Substitutions in a minibinder against a YceI-like protein

The target was a lipid/polyisoprenoid-binding YceI-like domain-containing protein from Verrucomicrobiota: MVAAVALIAQAIAADSYTVDPAHSRVGFSARHFGISNVKGSFKEFAGKVVMDGDALKEATATIQVQSIDTGVAQRDNHLRTADFFDAATYPTITFKTKRVEQKGEEVVMIADFTMRGVTKELRLPVRLSKPIKDPWGNTRVGLEAKTKLNRKDYGIKYNDLLESGIPAVGDEIEIEINAEAIKDAPGKNTQPK

The starting design was a 63-residue minibinder: NEEKYRRLRFQFMAAMIDIGLQFNDRAAGKSGRERRAALRQYRRDMRRLRREYRRGLRRLAAQ

Predicted structure:
């Protein structure tokens, strides 16, 4: 009856995929002195994506704030301080989907995004590839996402102004994610077939 | 044994996600002593995870 149908539907497992850090980048950029962009990335992160066939169902990720890299060691050290990320107090950035929406041809992740101890709902449009077989026999998917956020919404309020009144670091931060994920081996999160 | 290295990496990454989410849950809305306790647990968990991962890598390299 209805209960039996619900149990059968719950037995259908989705496929779990693990982000491949060798083919993934968690990047950002901000305006510097109003005249150029400083680009950086986080070098240590982990992510998991759940797919039902071609359909994205869930994504979770954690980023180690200490791994921030803008190419300048002194800048990276400053970014880890309480002026910015405060890595000693807030060592992780996390992303966990609440749901995934289809808007026309666009896939949008609706997620809890936590940075510097502040959690806000983030709407993240994503371009997702169909799963493919790579030359080593793994099933692989690609994921690309771009969005903007205001750093001050997360308590990152450093405001060192030039004589002209131009801030040293712009408030708007562009986020750019390029990732590949490899389908997990059978057994842990999927039933044997 | 490429499959064994991949499995070890999957375990490491899954645990890192769990530890990060657990920290957020423990630290949510907390300050002072309670937040410092959550940070200590997080640091302990991450040190253990990294140590276990390094040990696993050495074990596989010795095969």
């Amino acid at each position: 009856m209805v209960a039996a149908v619900a149990l059968i539907a719950q037995a259908i497992a989705a496929d779990s995929y693990t982000v491949d850090p060798a083919h993934s980048r968690v990047g950002f950029s901000a305006r510097h002195f109003g005249i150029s962009n400083v680009k950086g990335s986080f070098k240590e992160f982990a992510g998991k994506v759940v797919m039902d066939g071609d359909a994205l169902k869930e994504a979770t990720a954690t980023i180690q704030v200490q791994s921030i890299d803008t190419g300048v060691a002194q800048r990276d050290n400053h970014l880890r301080t309480a002026d910015f990320f405060d890595a000693a107090t807030y060592p992780t950035i996390t992303f966990k989907t609440k749901r995934v929406e289809q808007k026309g041809e666009e896939v949008v992740m609706i997620a809890d995004f936590t940075m510097r101890g502040v959690t806000k709902e983030l709407r993240l449009p994503v371009r997702l590839s169909k799963p493919i077989k790579d030359p080593w026999g793994n099933t692989r998917v690609g994921l690309e996402a771009k969005t903007k956020l205001n750093r001050k919404d997360y308590g990152i309020k450093y405001n060192d102004l030039l004589e002209s009144g131009i801030p040293a670091v712009g408030d708007e931060i562009e986020i750019e994610i390029n990732a590949e994920a490899i389908k997990d081996a059978p057994g842990k999160n999927t039933q044997p077939k | 044994n490429e499959e064994k290295y991949r499995r070890l990496r999957f375990q490491f990454m899954a645990a890192m996600i769990d530890i990060g989410l657990q920290f957020n849950d423990r630290a949510a809305g907390k300050s002072g002593r309670e937040r410092r306790a959550a940070l200590r647990q997080y640091r302990r968990d991450m040190r253990r995870l990294r140590r276990e991962y390094r040990r696993g890598l050495r074990r596989l390299a010795a095969q």

The site comprised target strands bearing Thr18, Ala46, Gly47, Thr60, Thr62 and Thr94, and a neighbouring loop from Ala88 to Pro91. The binder's first helix lay across the strands, and its second met the loop. All structures and changes in binding described here came from a computational model that scored predicted interfaces, and none was measured. Each step was made from, and compared with, the best design so far, called the incumbent.

The first step put arginine in place of the binder's Leu21, tryptophan in place of Phe23 and Arg43, and threonine in place of Asn24. Leu21 and Asn24 had touched the target's Thr94, Phe23 its Pro91, and Arg43 the backbone of its Ala88. The variant was far inferior by the score. It had no reliable placement on the target, and no single substitution could be blamed.

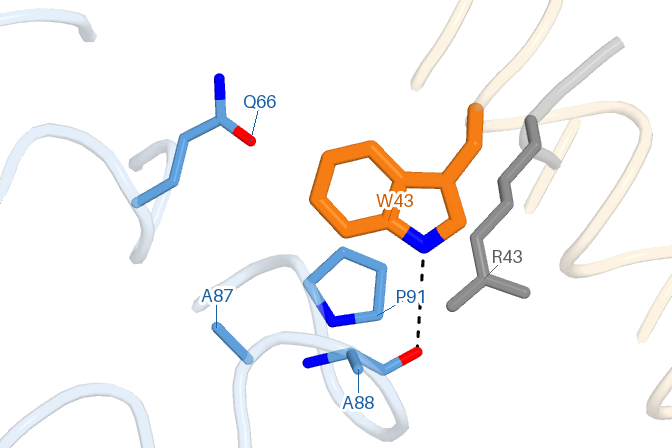
Tryptophan in place of Arg43 near target Ala88 and Pro91, with the old side chain gray, the new one orange and the target's residues blue. The close-ups each come from a single predicted structure, whose polar contacts are dashed; the text follows the consensus of the predictions, so the two can differ.

Next came glutamate in place of Arg7, histidine in place of Phe23, arginine in place of Tyr42 and methionine in place of Arg43. Arg7 had no steady contact, while the others met the target's loop, with Tyr42 also hydrogen-bonding to target Gln64. The modelled interface deteriorated sharply, leaving the binder's position uncertain. Putting more polar groups on both sides of Pro91 may have contributed.

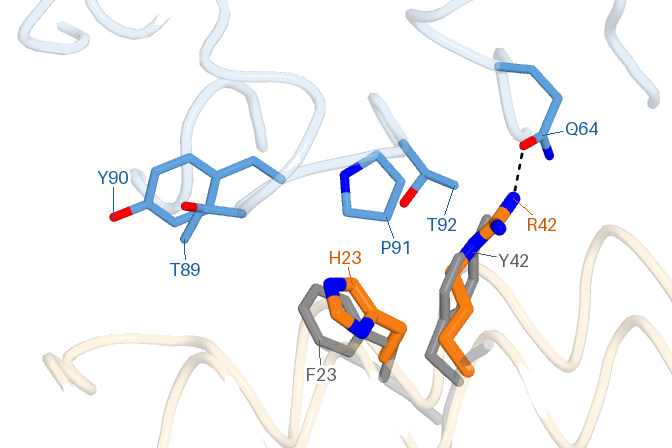
Arginine in place of Tyr42 and histidine in place of Phe23, with target Gln64, Pro91 and Thr92.

The third step introduced asparagine in place of Phe10 and Arg50, valine in place of Ile17, and aspartate in place of Leu21. Phe10 had rested on target Thr18 and Asp184, Ile17 on Ala46, Gly47, Thr60 and Thr62, and Leu21 on Thr94; Arg50 had formed a salt bridge with Glu44. The predicted effect was strongly negative. No dependable complex emerged, perhaps because nonpolar surface and a charge pair were surrendered together.

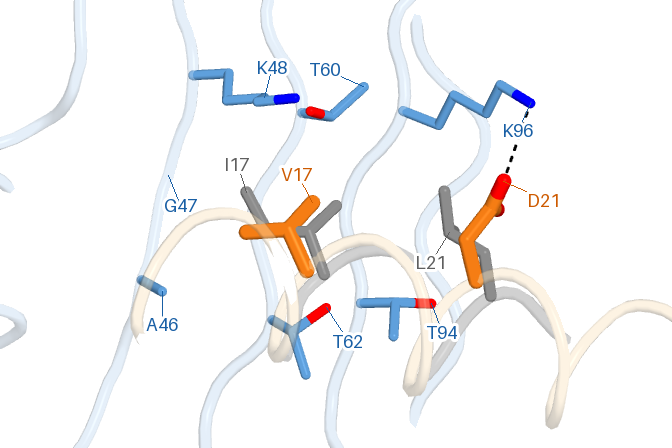
Valine in place of Ile17 and aspartate in place of Leu21, with target Ala46, Thr60, Thr62 and Thr94.

Arginine was then tried in place of Gly20, which only grazed the target's Thr62, Thr92 and Thr94. This variant was expected to be a much weaker binder, and the model could not place it with confidence. Glycine probably let the helix approach the strands too closely for a long side chain to fit. A residue with few contacts need not have room to spare.

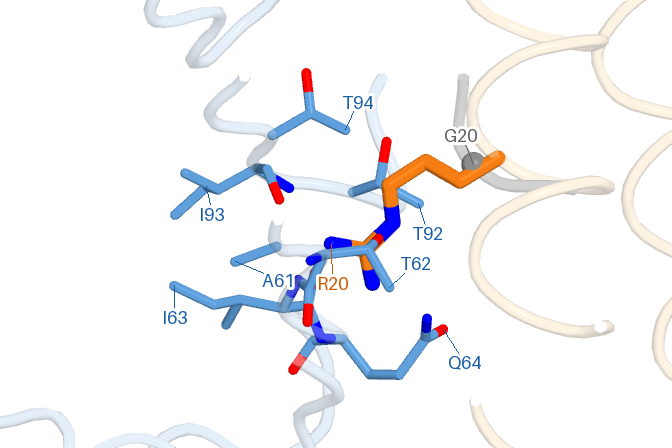
Arginine in place of Gly20, laid onto the earlier design's pose, with target Thr62, Thr92 and Thr94.

The fifth step tested threonine in place of Asn24 alone. The asparagine had hydrogen-bonded to target Thr94 and leaned on Thr114. The modelled interface improved greatly, and this design became the incumbent. Threonine kept both contacts, and the binder's Leu21 now reached target Thr60. Its compact pairing of hydroxyl and methyl groups plausibly suited a surface itself made of threonines. The same substitution had been present in the first step, where its companions evidently masked the benefit.

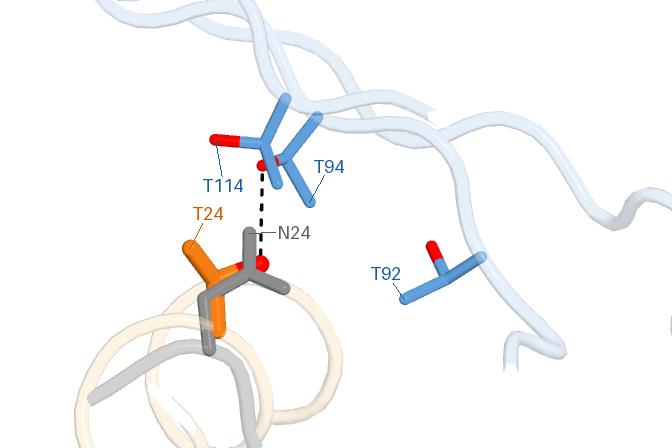
Threonine in place of Asn24, with target Thr92, Thr94 and Thr114.

Glutamate in place of Asp18 lengthened a first-helix side chain that had no lasting contact with the target. The score was essentially unchanged, and the incumbent stayed. Glutamate found no partner either, and it preserved the charge.

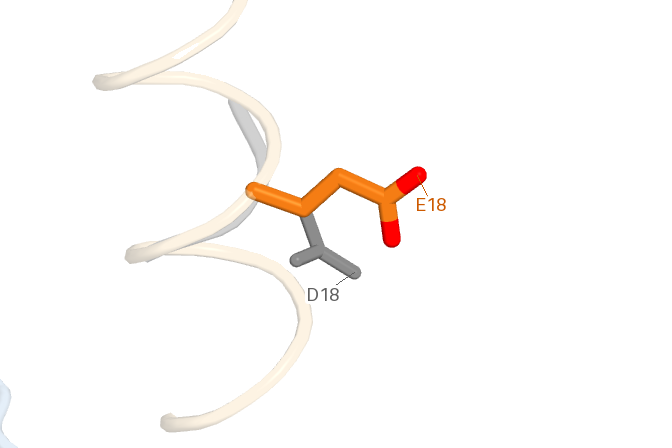
Glutamate in place of Asp18, with no target residue close enough to be drawn.

Lysine was next put in place of Arg43, the second-helix residue bonded to the backbone of target Ala88. The predicted effect was neutral, so arginine was retained. Lysine merely brushed Ala88, which suggested that the hydrogen bond was worth little.

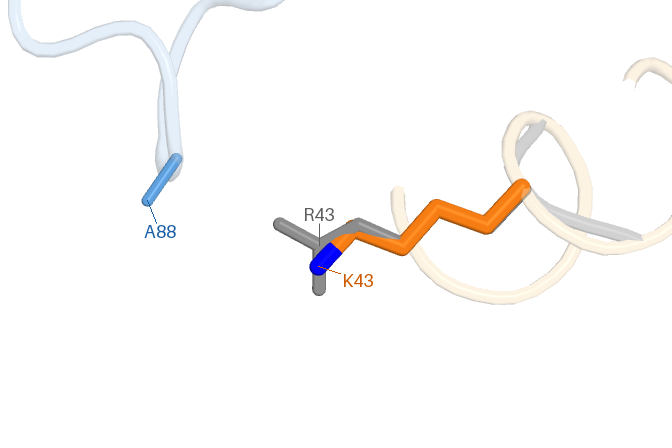
Lysine in place of Arg43, with target Ala88.

Phenylalanine in place of Tyr42 removed the hydroxyl from a residue that bonded to target Gln64 and lay against Pro91 and Thr92. The result was inferior by the score and was set aside. The ring kept its packing, and the binder's Met16 and Ile17 gained contacts with target Phe45 and Thr62, but the bond to Gln64 was gone. That bond, unlike the one made by Arg43, appeared to matter.

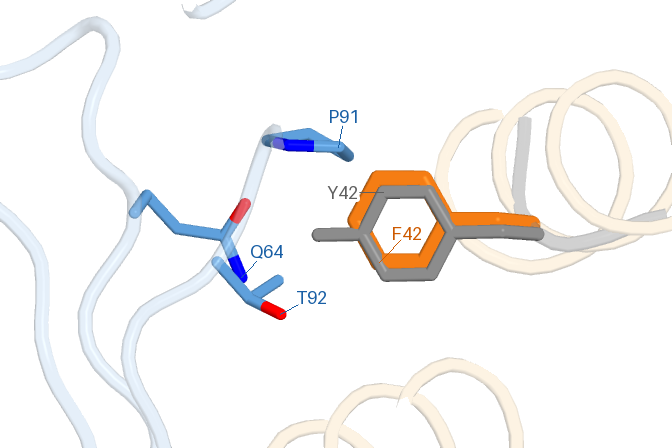
Phenylalanine in place of Tyr42, with target Gln64, Pro91 and Thr92.

The ninth step combined isoleucine in place of Phe10, threonine in place of Leu21, valine in place of Thr24 and phenylalanine in place of Tyr42. The old residues had touched, among others, target Thr18, Thr60, Thr94 and Gln64 respectively. The modelled interface deteriorated severely, and no trustworthy pose remained. The side chains at 24 and 42 could no longer form hydrogen bonds, a possible cause that could not be separated from the other changes.

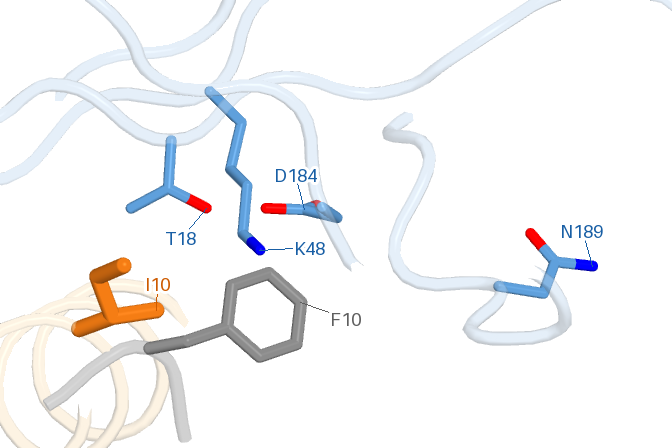
Isoleucine in place of Phe10, with target Thr18, Lys48 and Asp184.

Arginine in place of Tyr42 was then examined by itself, again altering the partner of target Gln64, Pro91 and Thr92. A far weaker binder was predicted, without any settled position on the target. Arginine can donate hydrogen bonds, but a flexible, charged chain was probably a poor substitute for a ring against proline. Together with the phenylalanine result, this implied that both ring and hydroxyl were useful.

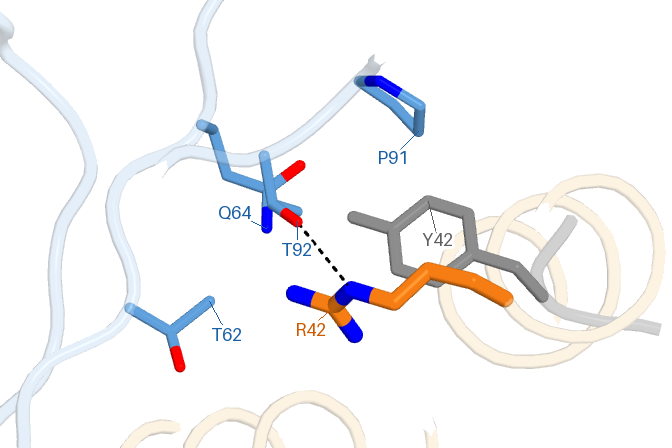
Arginine in place of Tyr42, with target Gln64, Pro91 and Thr92.

Further along the same helix, lysine was put in place of Leu39, which sat against target Pro91. By the score, this variant was greatly inferior. Lysine bonded to the backbone of Ala88 but left Pro91. The binder's Arg35 and Arg43 lost their backbone bonds to the loop, and Leu21 lost Thr60. A positive charge between two arginines may have unsettled the whole patch.

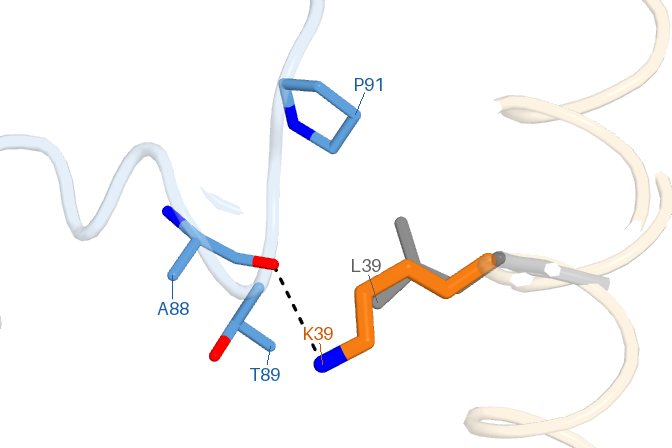
Lysine in place of Leu39, with target Ala88, Thr89 and Pro91.

The twelfth step placed glutamine where Leu21 had covered target Thr60, Thr94 and Lys96. The modelled interface was about as good as before, and leucine was kept. Glutamine still touched Lys96 and bonded to the backbone of Ala61 and Phe95, while the binder's Met16 and Ile17 adjusted their contacts. The new polar bonds apparently balanced the lost packing.

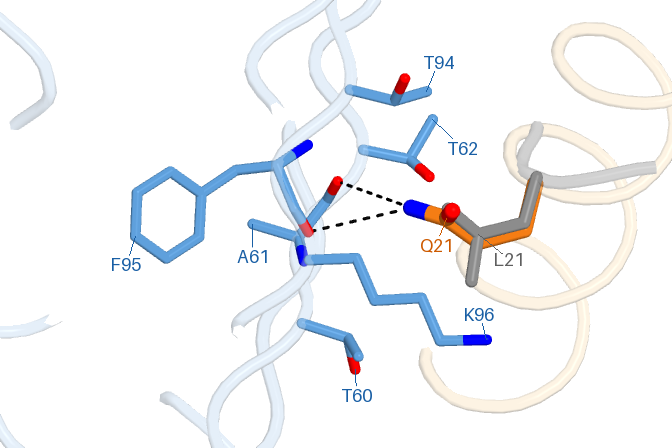
Glutamine in place of Leu21, with target Thr60, Ala61, Phe95 and Lys96.

Asparagine in place of Leu39 returned to the residue facing target Pro91. The predicted effect was negative, and the incumbent stood. Asparagine bonded to the backbone of Ala88 and Thr89 but gave up the proline contact. Since an uncharged residue also did poorly here, loss of nonpolar packing seemed a cause shared with lysine.

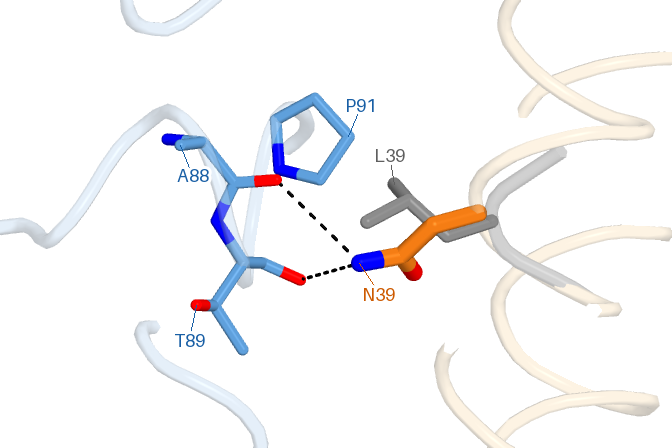
Asparagine in place of Leu39, with target Ala88, Thr89 and Pro91.

Leucine was then tried in place of Arg35, which bonded to the backbone of target Thr89 and rested on Tyr90. This design was expected to be a stronger binder and became the incumbent. Leucine gave up the bond and packed against both residues. Covering this part of the loop with a hydrophobic side chain was probably worth more than an exposed hydrogen bond competing with water.

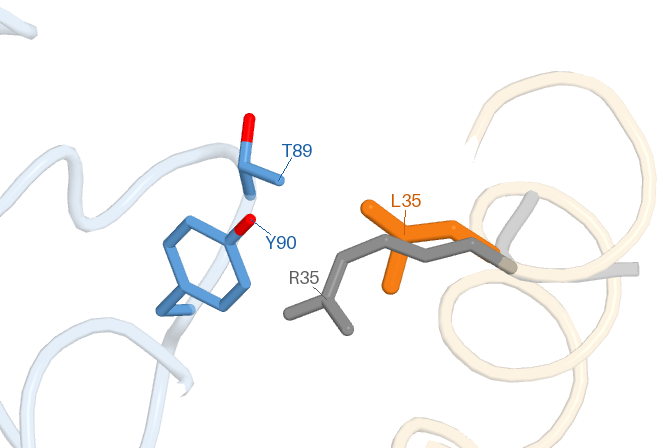
Leucine in place of Arg35, with target Thr89 and Tyr90.

Valine in place of Leu39 shortened a side chain that now touched target Thr89 and Pro91. The score barely moved, and leucine stayed. Valine reached only Thr89, so contact with the proline was not essential in this design. Across the three replacements at 39, nonpolar character seemed more important than length.

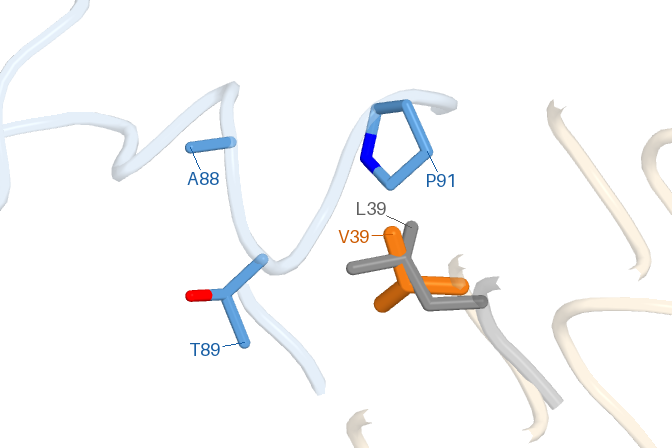
Valine in place of Leu39, with target Ala88, Thr89 and Pro91.

The sixteenth step put glutamine in place of Phe10, leucine in place of Met13, valine in place of Ile17 and histidine in place of Arg43. Phe10 had touched target Thr18, Ile182 and Asp184; Met13 had touched Thr18, Pro21 and Ala46; Ile17 had covered Ala46 to Lys48 and Thr62; and Arg43 had bonded to Ala88. The variant was superior by the score, and all four substitutions were kept. Gln10 let go of Ile182, Leu13 kept its predecessor's partners, and His43 made no steady contact. Val17 added Thr60 and Ala61, and its backbone bonded to Thr62. Elsewhere, the binder's Asp18 gained a salt bridge with target Lys48 and Arg7 reached Ala185, while Met16 lost Thr62 and Phe23 lost Thr92. Smaller side chains may have let the first helix settle more snugly, although no substitution could be credited alone.

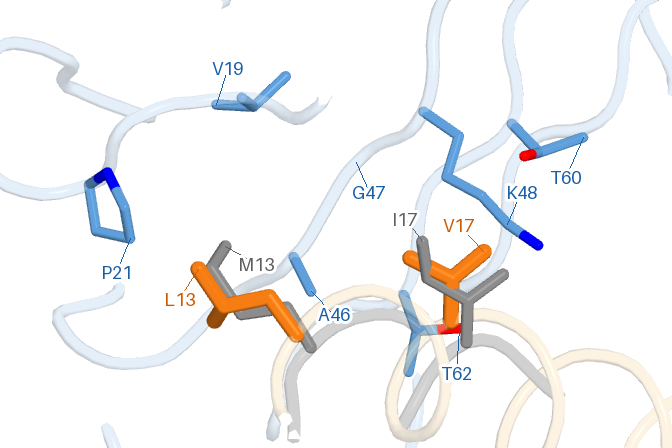
Valine in place of Ile17 and leucine in place of Met13, with target Pro21, Ala46, Lys48 and Thr62.

This was the best design overall, far superior to the start by the score and with a confidently predicted interface. It carried the substitutions Gln10, Leu13, Val17, Thr24, Leu35 and His43: NEEKYRRLRQQFLAAMVDIGLQFTDRAAGKSGRELRAALRQYHRDMRRLRREYRRGLRRLAAQ

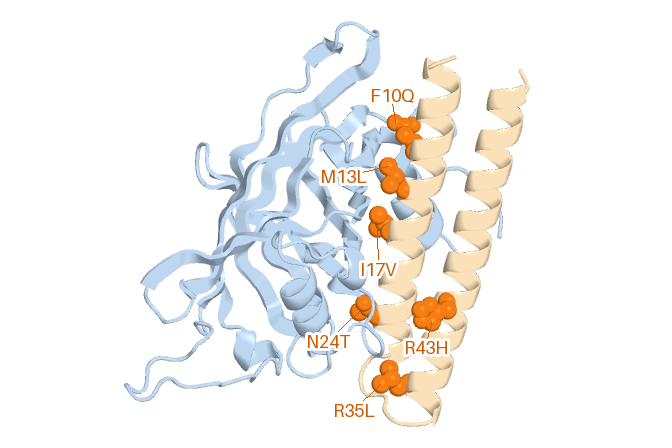
The whole final complex, with the target pale blue, the binder pale orange and the side chains that differ from the start as orange spheres.

For this target, the predictions favored a first helix lying close against the strands, with glycine at binder position 20 and threonine at 24 bonding to target Thr94. Nonpolar residues at 13, 16 and 17 covered target Ala46 and its surroundings, and position 21 accepted leucine or glutamine. On the second helix, they favored tyrosine at 42, engaging both Gln64 and Pro91, and aliphatic residues at 35 and 39 against the loop. Binder Asp18 and Arg50 paired with target Lys48 and Glu44, though the worth of these bridges was not isolated, and position 43 needed no firm contact. The predictions argued against a long side chain at 20, lysine or asparagine at 39, and loss of the ring or hydroxyl at 42.